Student: What surface does this antibody Fv cover on its target, a Gp49 family protein from Brucella?

The target sequence, possibly a single domain: MSKEYEAQVDRMIKDAGLTAPRVTPEHIDSLIVDKTFTVLPSGKVMVCEITLKNGFTVRGEASAVSKENFNEEIGRKVSFDKARAQIWPLEGYRLQNDLYIANLPE

The starting design: VH: QVQLQESGPGLVQPSQSLSITCTVSGFSDDLGNIHWVRQSPGKGLEWLGVIFIGDSPNYNAAFISRLSISKDNSKSQVFFKMNSLQTNDTAIYFCVRLDPGYGAMGYWGQGTLVTVSA VL: DVLMTQTPLSLPVSLGDQASISCRSSQTLVDFLGETDLEWYLQKPGQSPKLLIYKVSNLASGVPDRFSGSGSGTDFTLKISRVEAADLGVYYCFQDHFLKRTFGGGTKLEIK

Tutor: It covers a helical stretch around Glu26, Asp29 and Ser30, continuing through Ile32 into a strand with Val33, Asp34 and Lys35. Lys53 and Asp98 also meet the binder. Numbering is sequential along each chain; binder residues are marked heavy or light, and the rest are the target's. All structures and outcomes here are computed, with no experimental check.

Student: What about heavy D30G/I53Y/G54A? Heavy Asp30 rests on Lys35 near the like-charged Asp34, heavy Ile53 packs against Ile32 through Lys35 and Phe80, and heavy Gly54 grazes Asp29 and Phe80.

Tutor: Predicted binding is much weaker than at the start, and no reliable pose emerges. Extra bulk in this CDR-H2 turn may crowd the target.

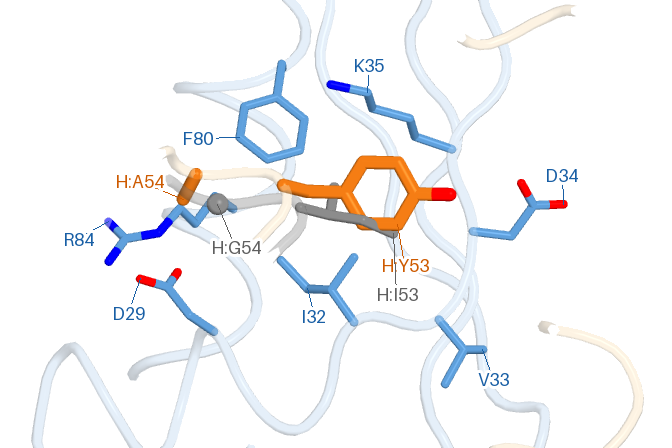
Heavy I53Y/G54A near target Asp29, Val33 and Phe80, with old side chains gray, new ones orange and target residues blue. In every panel, a dashed line is a polar contact in that particular model; the discussion ignores those that don't recur across predictions.

Student: And heavy P57S/L98I with light F98Y? The original residues brush Glu26, pack on Val33 and contact Ala16, respectively.

Tutor: This scores far below the current lead, still the starting design. Its placement is uncertain, so contacts cannot explain why such mild replacements fare badly.

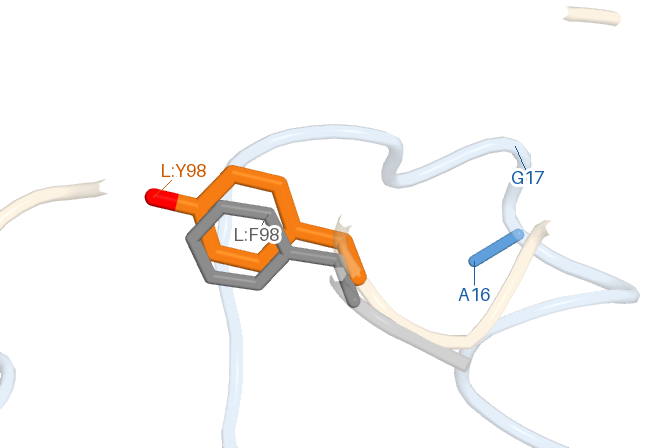
Light F98Y beside target Ala16 and Gly17.

Student: Take heavy D30E/F52S with light L99N. Heavy Asp30 neighbours Asp34, heavy Phe52 covers Asp29 and Ser30, and light Leu99 meets Ser30.

Tutor: It is expected to be a much weaker binder, with no settled pose. Two nonpolar groups over the helix become small and polar, probably costing packing.

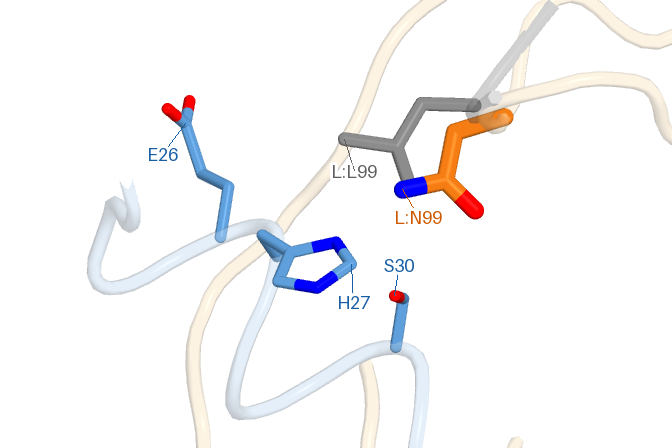
Light L99N, overlaid on the earlier pose, near target Glu26, His27 and Ser30.

Student: How about heavy F52V/D55G with light L99I? The same two residues lie against that helix, and heavy Asp55 skims Asp29.

Tutor: Predicted binding is far weaker, and the pose is unresolved. Valine and isoleucine stay nonpolar, so shape may matter too, though the new glycine could also loosen the loop.

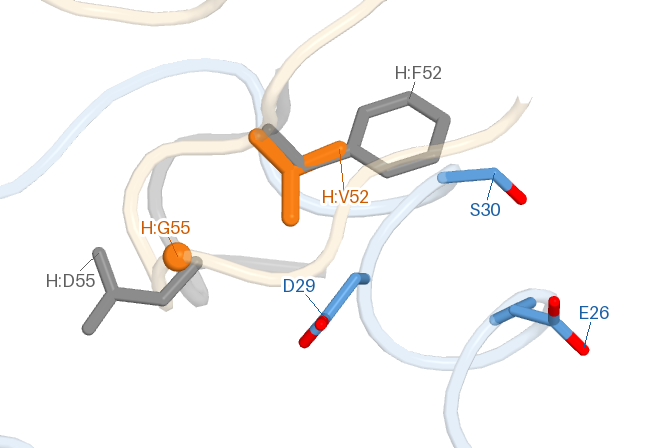
Heavy F52V/D55G, overlaid on the earlier pose, near target Glu26, Asp29 and Ser30.

Student: What of heavy D30Q/G54K with light T28K? The heavy positions border Lys35 and Asp29; light Thr28 has no consistent contact.

Tutor: The design scores well below the lead and cannot be placed confidently. Lysine might complement Asp29, but this turn may need glycine's backbone freedom.

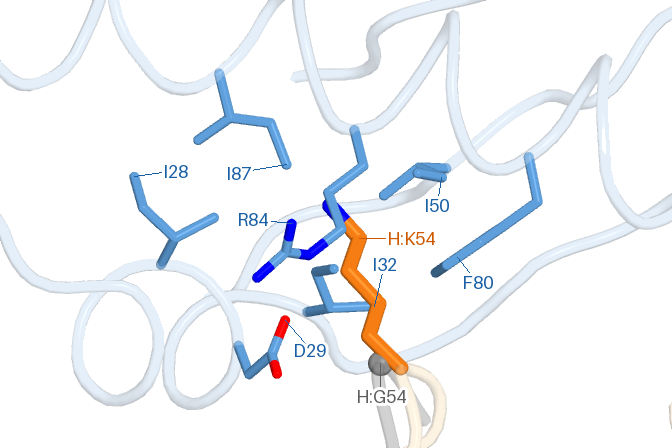
Heavy G54K, overlaid on the earlier pose, near target Asp29, Phe80 and Arg84.

Student: And heavy D30N/G54F/L98S, where the old residues touch Lys35, the edge of Phe80, and Val33?

Tutor: Again predicted binding is much weaker, without a dependable pose. Either a ring in glycine's place or lost nonpolar cover on Val33 could be responsible.

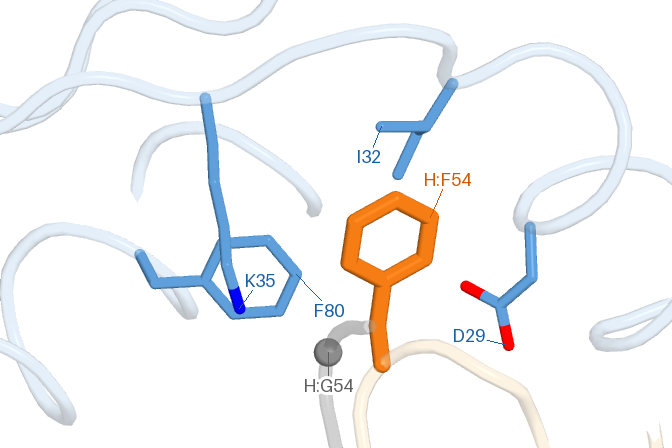
Heavy G54F near target Asp29, Ile32 and Phe80.

Student: What does light F32Y do alone? The phenylalanine lies against Asp98.

Tutor: It scores about level, so the lead stays. Tyrosine only brushes Pro21, Arg94 and Asp98, suggesting that its hydroxyl finds no useful partner.

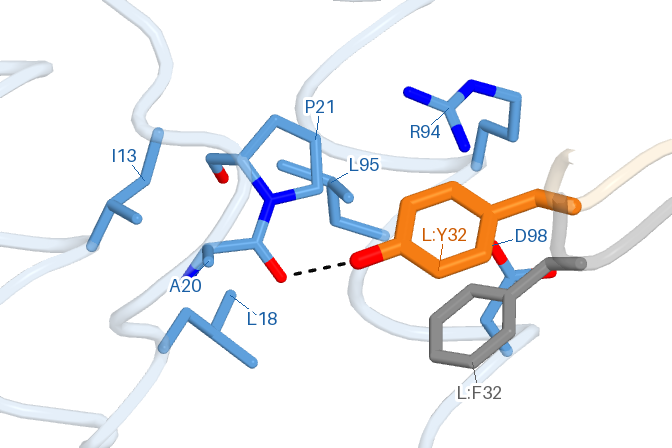
Light F32Y near target Pro21, Arg94 and Asp98.

Student: And light F98I, replacing the ring on Ala16?

Tutor: Predicted binding is essentially unchanged, and the replacement is not kept. Isoleucine makes no lasting contact, so the Ala16 contact seems dispensable.

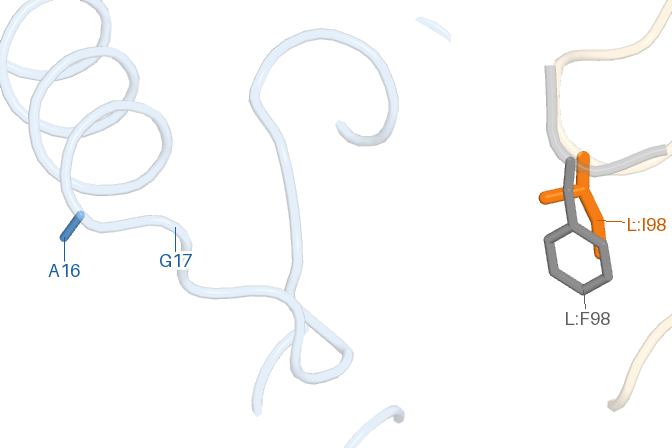
Light F98I beside target Ala16 and Gly17.

Student: Consider heavy G54S/P100L with light F32Q. Heavy Gly54 borders Asp29, heavy Pro100 sits on Val33 and Asp34, and light Phe32 meets Asp98.

Tutor: A much weaker binder is expected, with no trustworthy pose. Glycine and proline both shape loops, so replacing them may distort the face meeting the target.

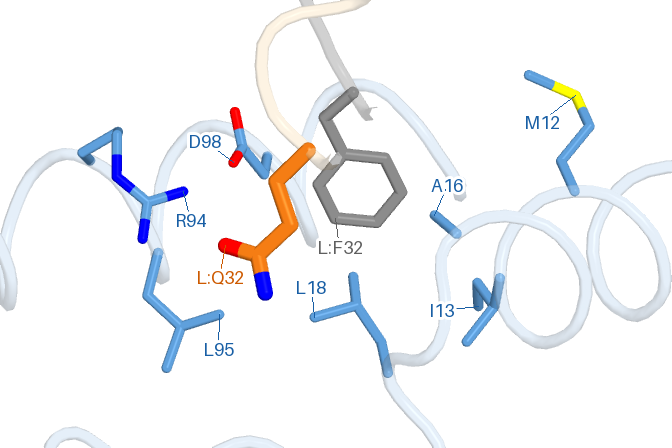
Light F32Q, overlaid on the earlier pose, near target Arg94, Leu95 and Asp98.

Student: What about heavy N33I/R97K with light F32Y? Heavy Asn33 hydrogen-bonds to the Ile32 backbone, heavy Arg97 has no regular contact, and light Phe32 touches Asp98.

Tutor: This scores far below the lead and has no clear pose. The tyrosine is neutral alone, which points toward the heavy replacements; isoleucine's side chain cannot supply that hydrogen bond.

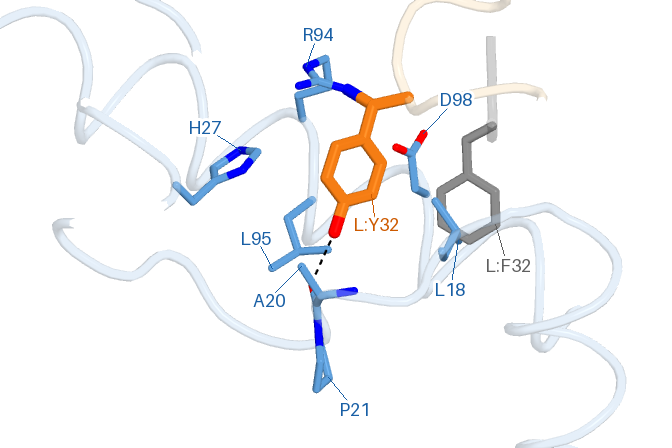
Light F32Y near target His27, Arg94 and Asp98.

Student: And heavy D30W with light H97V/L99N? Heavy Asp30 contacts Lys35, light Leu99 contacts Ser30, and light His97 holds no steady contact.

Tutor: Predicted binding is far weaker, and the placement is doubtful. Light L99N recurs from another failed combination, but nothing separates it from its companions.

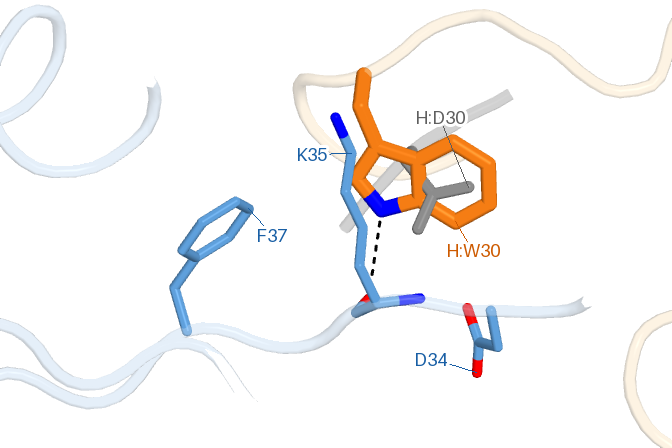
Heavy D30W beside target Asp34, Lys35 and Phe37.

Student: How does heavy N33S/F52Y/L98F fare? These residues hold the Ile32 backbone, Asp29 with Ser30, and Val33.

Tutor: It is expected to bind much more weakly, and no pose is convincing. Serine may fall short of the backbone, while the bulkier side chains may fit poorly.

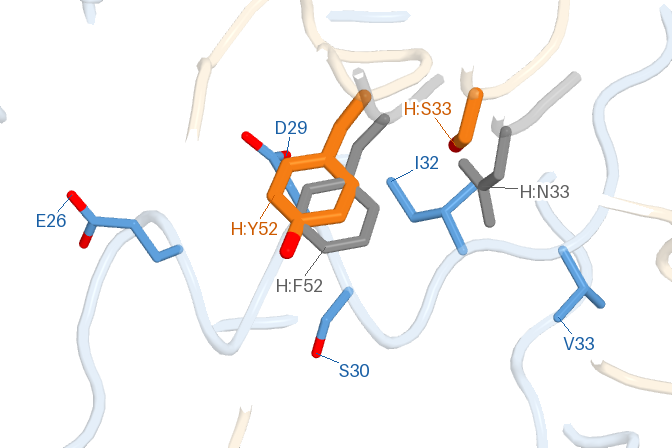
Heavy N33S/F52Y near target Asp29, Ser30 and Ile32.

Student: Now heavy I53W with light F32Y/L99F? Heavy Ile53 nestles between the strand and Phe80; the light residues meet Asp98 and Ser30.

Tutor: The variant scores far below the lead, with an uncertain pose. Since light F32Y is tolerated alone, the other two rings are likelier culprits, perhaps through crowding.

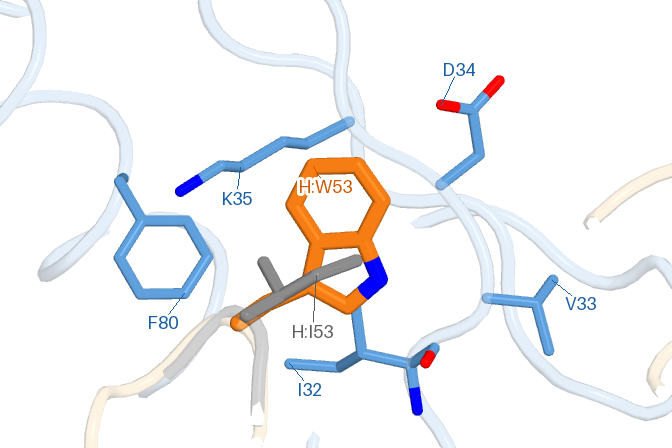
Heavy I53W near target Ile32, Lys35 and Phe80.

Student: What about heavy F52S/S56Y with light D96N? Heavy Phe52 covers the helix, heavy Ser56 touches Glu26 and hydrogen-bonds to Asp29 through side chain and backbone, and light Asp96 grazes Lys53.

Tutor: Predicted binding is much weaker, leaving no firm pose. Tyrosine probably cannot reproduce serine's short reach to Asp29, and the neighbouring ring is lost too.

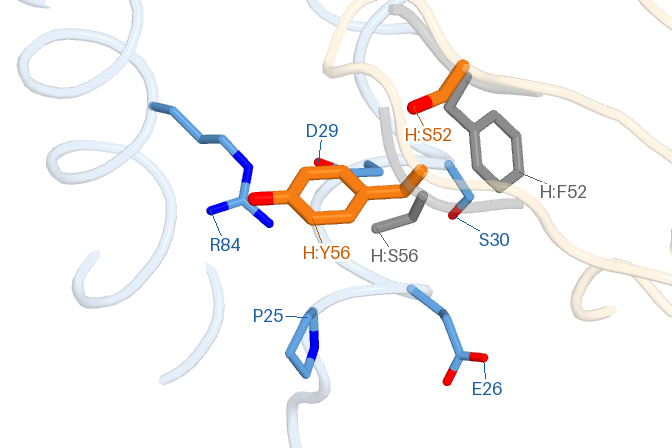
Heavy F52S/S56Y, overlaid on the earlier pose, near target Glu26, Asp29 and Ser30.

Student: And heavy D30H/G103V with light D37Y? Heavy Asp30 sits near Asp34 and on Lys35, heavy Gly103 has no stable contact, and light Asp37 forms a salt bridge with Lys53.

Tutor: This is expected to be a much stronger binder and becomes the current lead. Heavy His30 packs on Asp34 and Lys35, hydrogen-bonding to the former and to the latter's backbone. Heavy Val103 reaches Val33 and Lys53, while light Tyr37 trades the salt bridge for packing on Lys53. Relieved repulsion and fuller packing plausibly help, but the credit cannot be divided. Other replacements of heavy Asp30 appear only in failed combinations, so removing its charge is no guarantee.

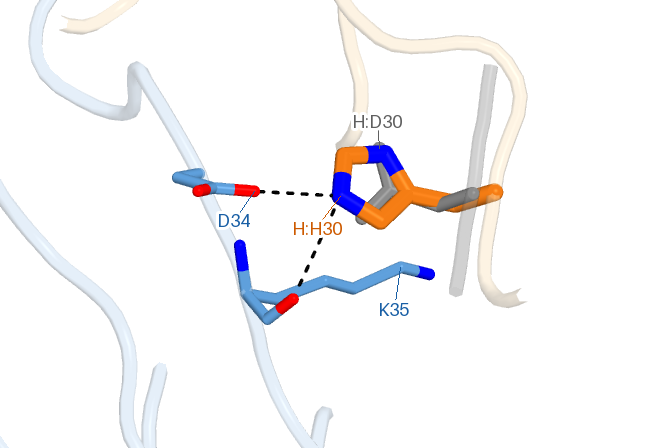
Heavy D30H beside target Asp34 and Lys35.

Student: What does light R101Y do to that design? The arginine has no persistent target contact.

Tutor: Predicted binding is stronger, and this becomes the lead. Tyrosine merely brushes Ser30, too little to explain the gain. It might support the neighbouring loops, but that is conjecture.

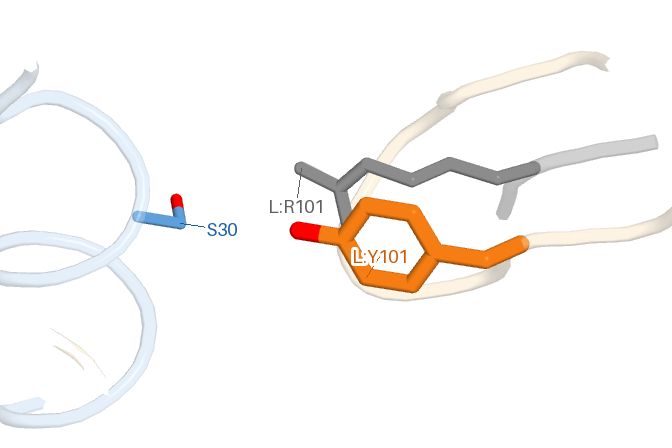
Light R101Y near target Ser30.

Student: And heavy S28N/N33L/S56G? Heavy Ser28 lacks a steady contact, heavy Asn33 bonds to the Ile32 backbone, and heavy Ser56 grips Asp29 beside Glu26.

Tutor: It scores far below the lead and is dropped. The pose shifts: heavy Leu33 just grazes Ile32, and neither heavy Asn28 nor heavy Gly56 holds the target. The lost hydrogen bonds probably help fix the binder's position.

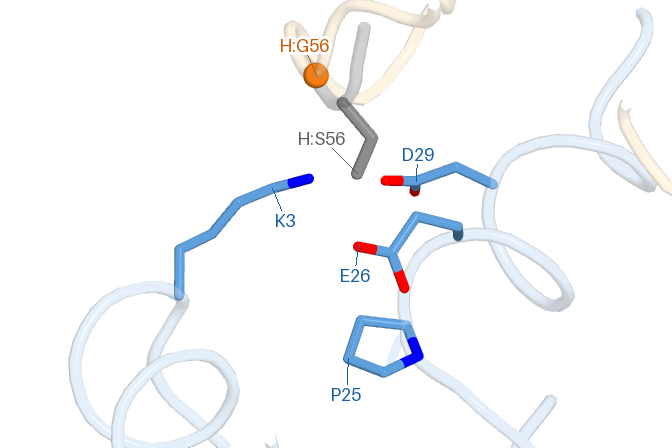
Heavy S56G near target Pro25, Glu26 and Asp29.

Student: What about light F32R/L33G/T36I? In the lead, light Phe32 rests on Arg94, light Leu33 on Asn54, and light Thr36 has no regular contact.

Tutor: A stronger binder is expected, and all three are kept. Light Arg32 packs against Asp98 and forms a salt bridge with it. Light Gly33 and light Ile36 make no lasting contact, and heavy Asp29 loses its packing on Phe37. The charge pair is the likeliest benefit, though no step isolates it.

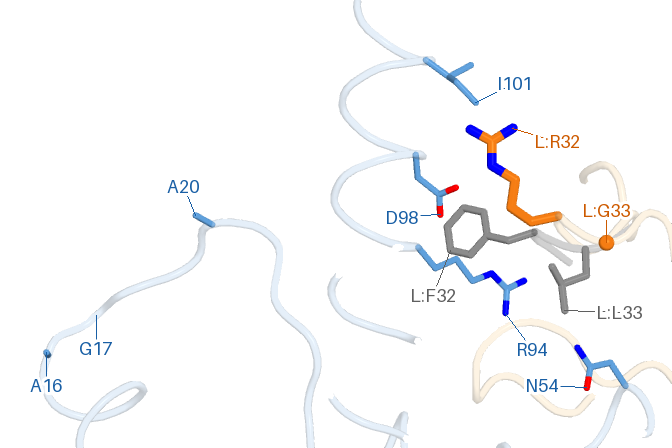
Light F32R/L33G near target Asn54, Arg94 and Asp98.

Student: Which design is best overall?

Tutor: That one, combining heavy D30H/G103V with light F32R/L33G/T36I/D37Y/R101Y. Its predicted binding is far stronger than the start's, and its interface is modelled confidently.

Its sequence: VH: QVQLQESGPGLVQPSQSLSITCTVSGFSDHLGNIHWVRQSPGKGLEWLGVIFIGDSPNYNAAFISRLSISKDNSKSQVFFKMNSLQTNDTAIYFCVRLDPGYVAMGYWGQGTLVTVSA VL: DVLMTQTPLSLPVSLGDQASISCRSSQTLVDRGGEIYLEWYLQKPGQSPKLLIYKVSNLASGVPDRFSGSGSGTDFTLKISRVEAADLGVYYCFQDHFLKYTFGGGTKLEIK

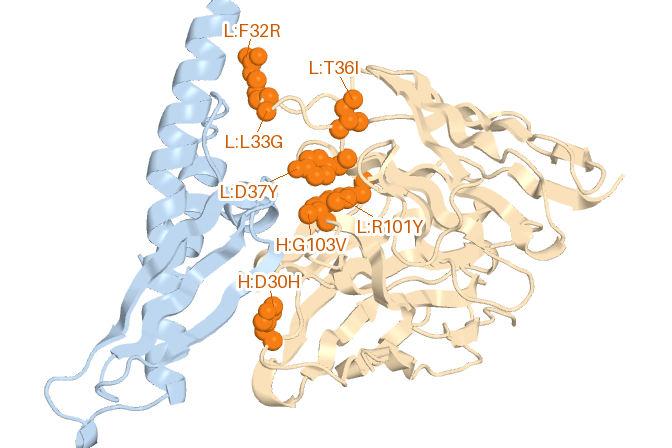
The final complex, with target pale blue, binder pale orange and side chains differing from the start as orange spheres.

Student: So what does this target want from a binder?

Tutor: The predictions favor precise hydrogen bonds surrounded by well-fitted packing. The polar anchors are heavy Ser56 on Asp29, heavy Asn33 on the Ile32 backbone, and heavy His30 on Asp34 and Lys35. Heavy Phe52 and light Leu99 cover the helix, while heavy Ile53, Leu98, Pro100 and Val103 gather compact nonpolar groups around Val33.

They also favor light Arg32 opposite Asp98, and light Tyr37 on Lys53, where it finally bonds to the backbone as light Asp96 supplies a salt bridge. Light Tyr101 helps for unclear reasons, and light position 98 tolerates losing its ring.

They disfavor removing the polar anchors, resizing heavy Phe52 or Ile53, and adding a side chain at heavy Gly54, whose backbone bonds to Lys3 in the final model. An acid facing Asp34 also looks unhelpful. These warnings come from grouped replacements, so each remains an inference.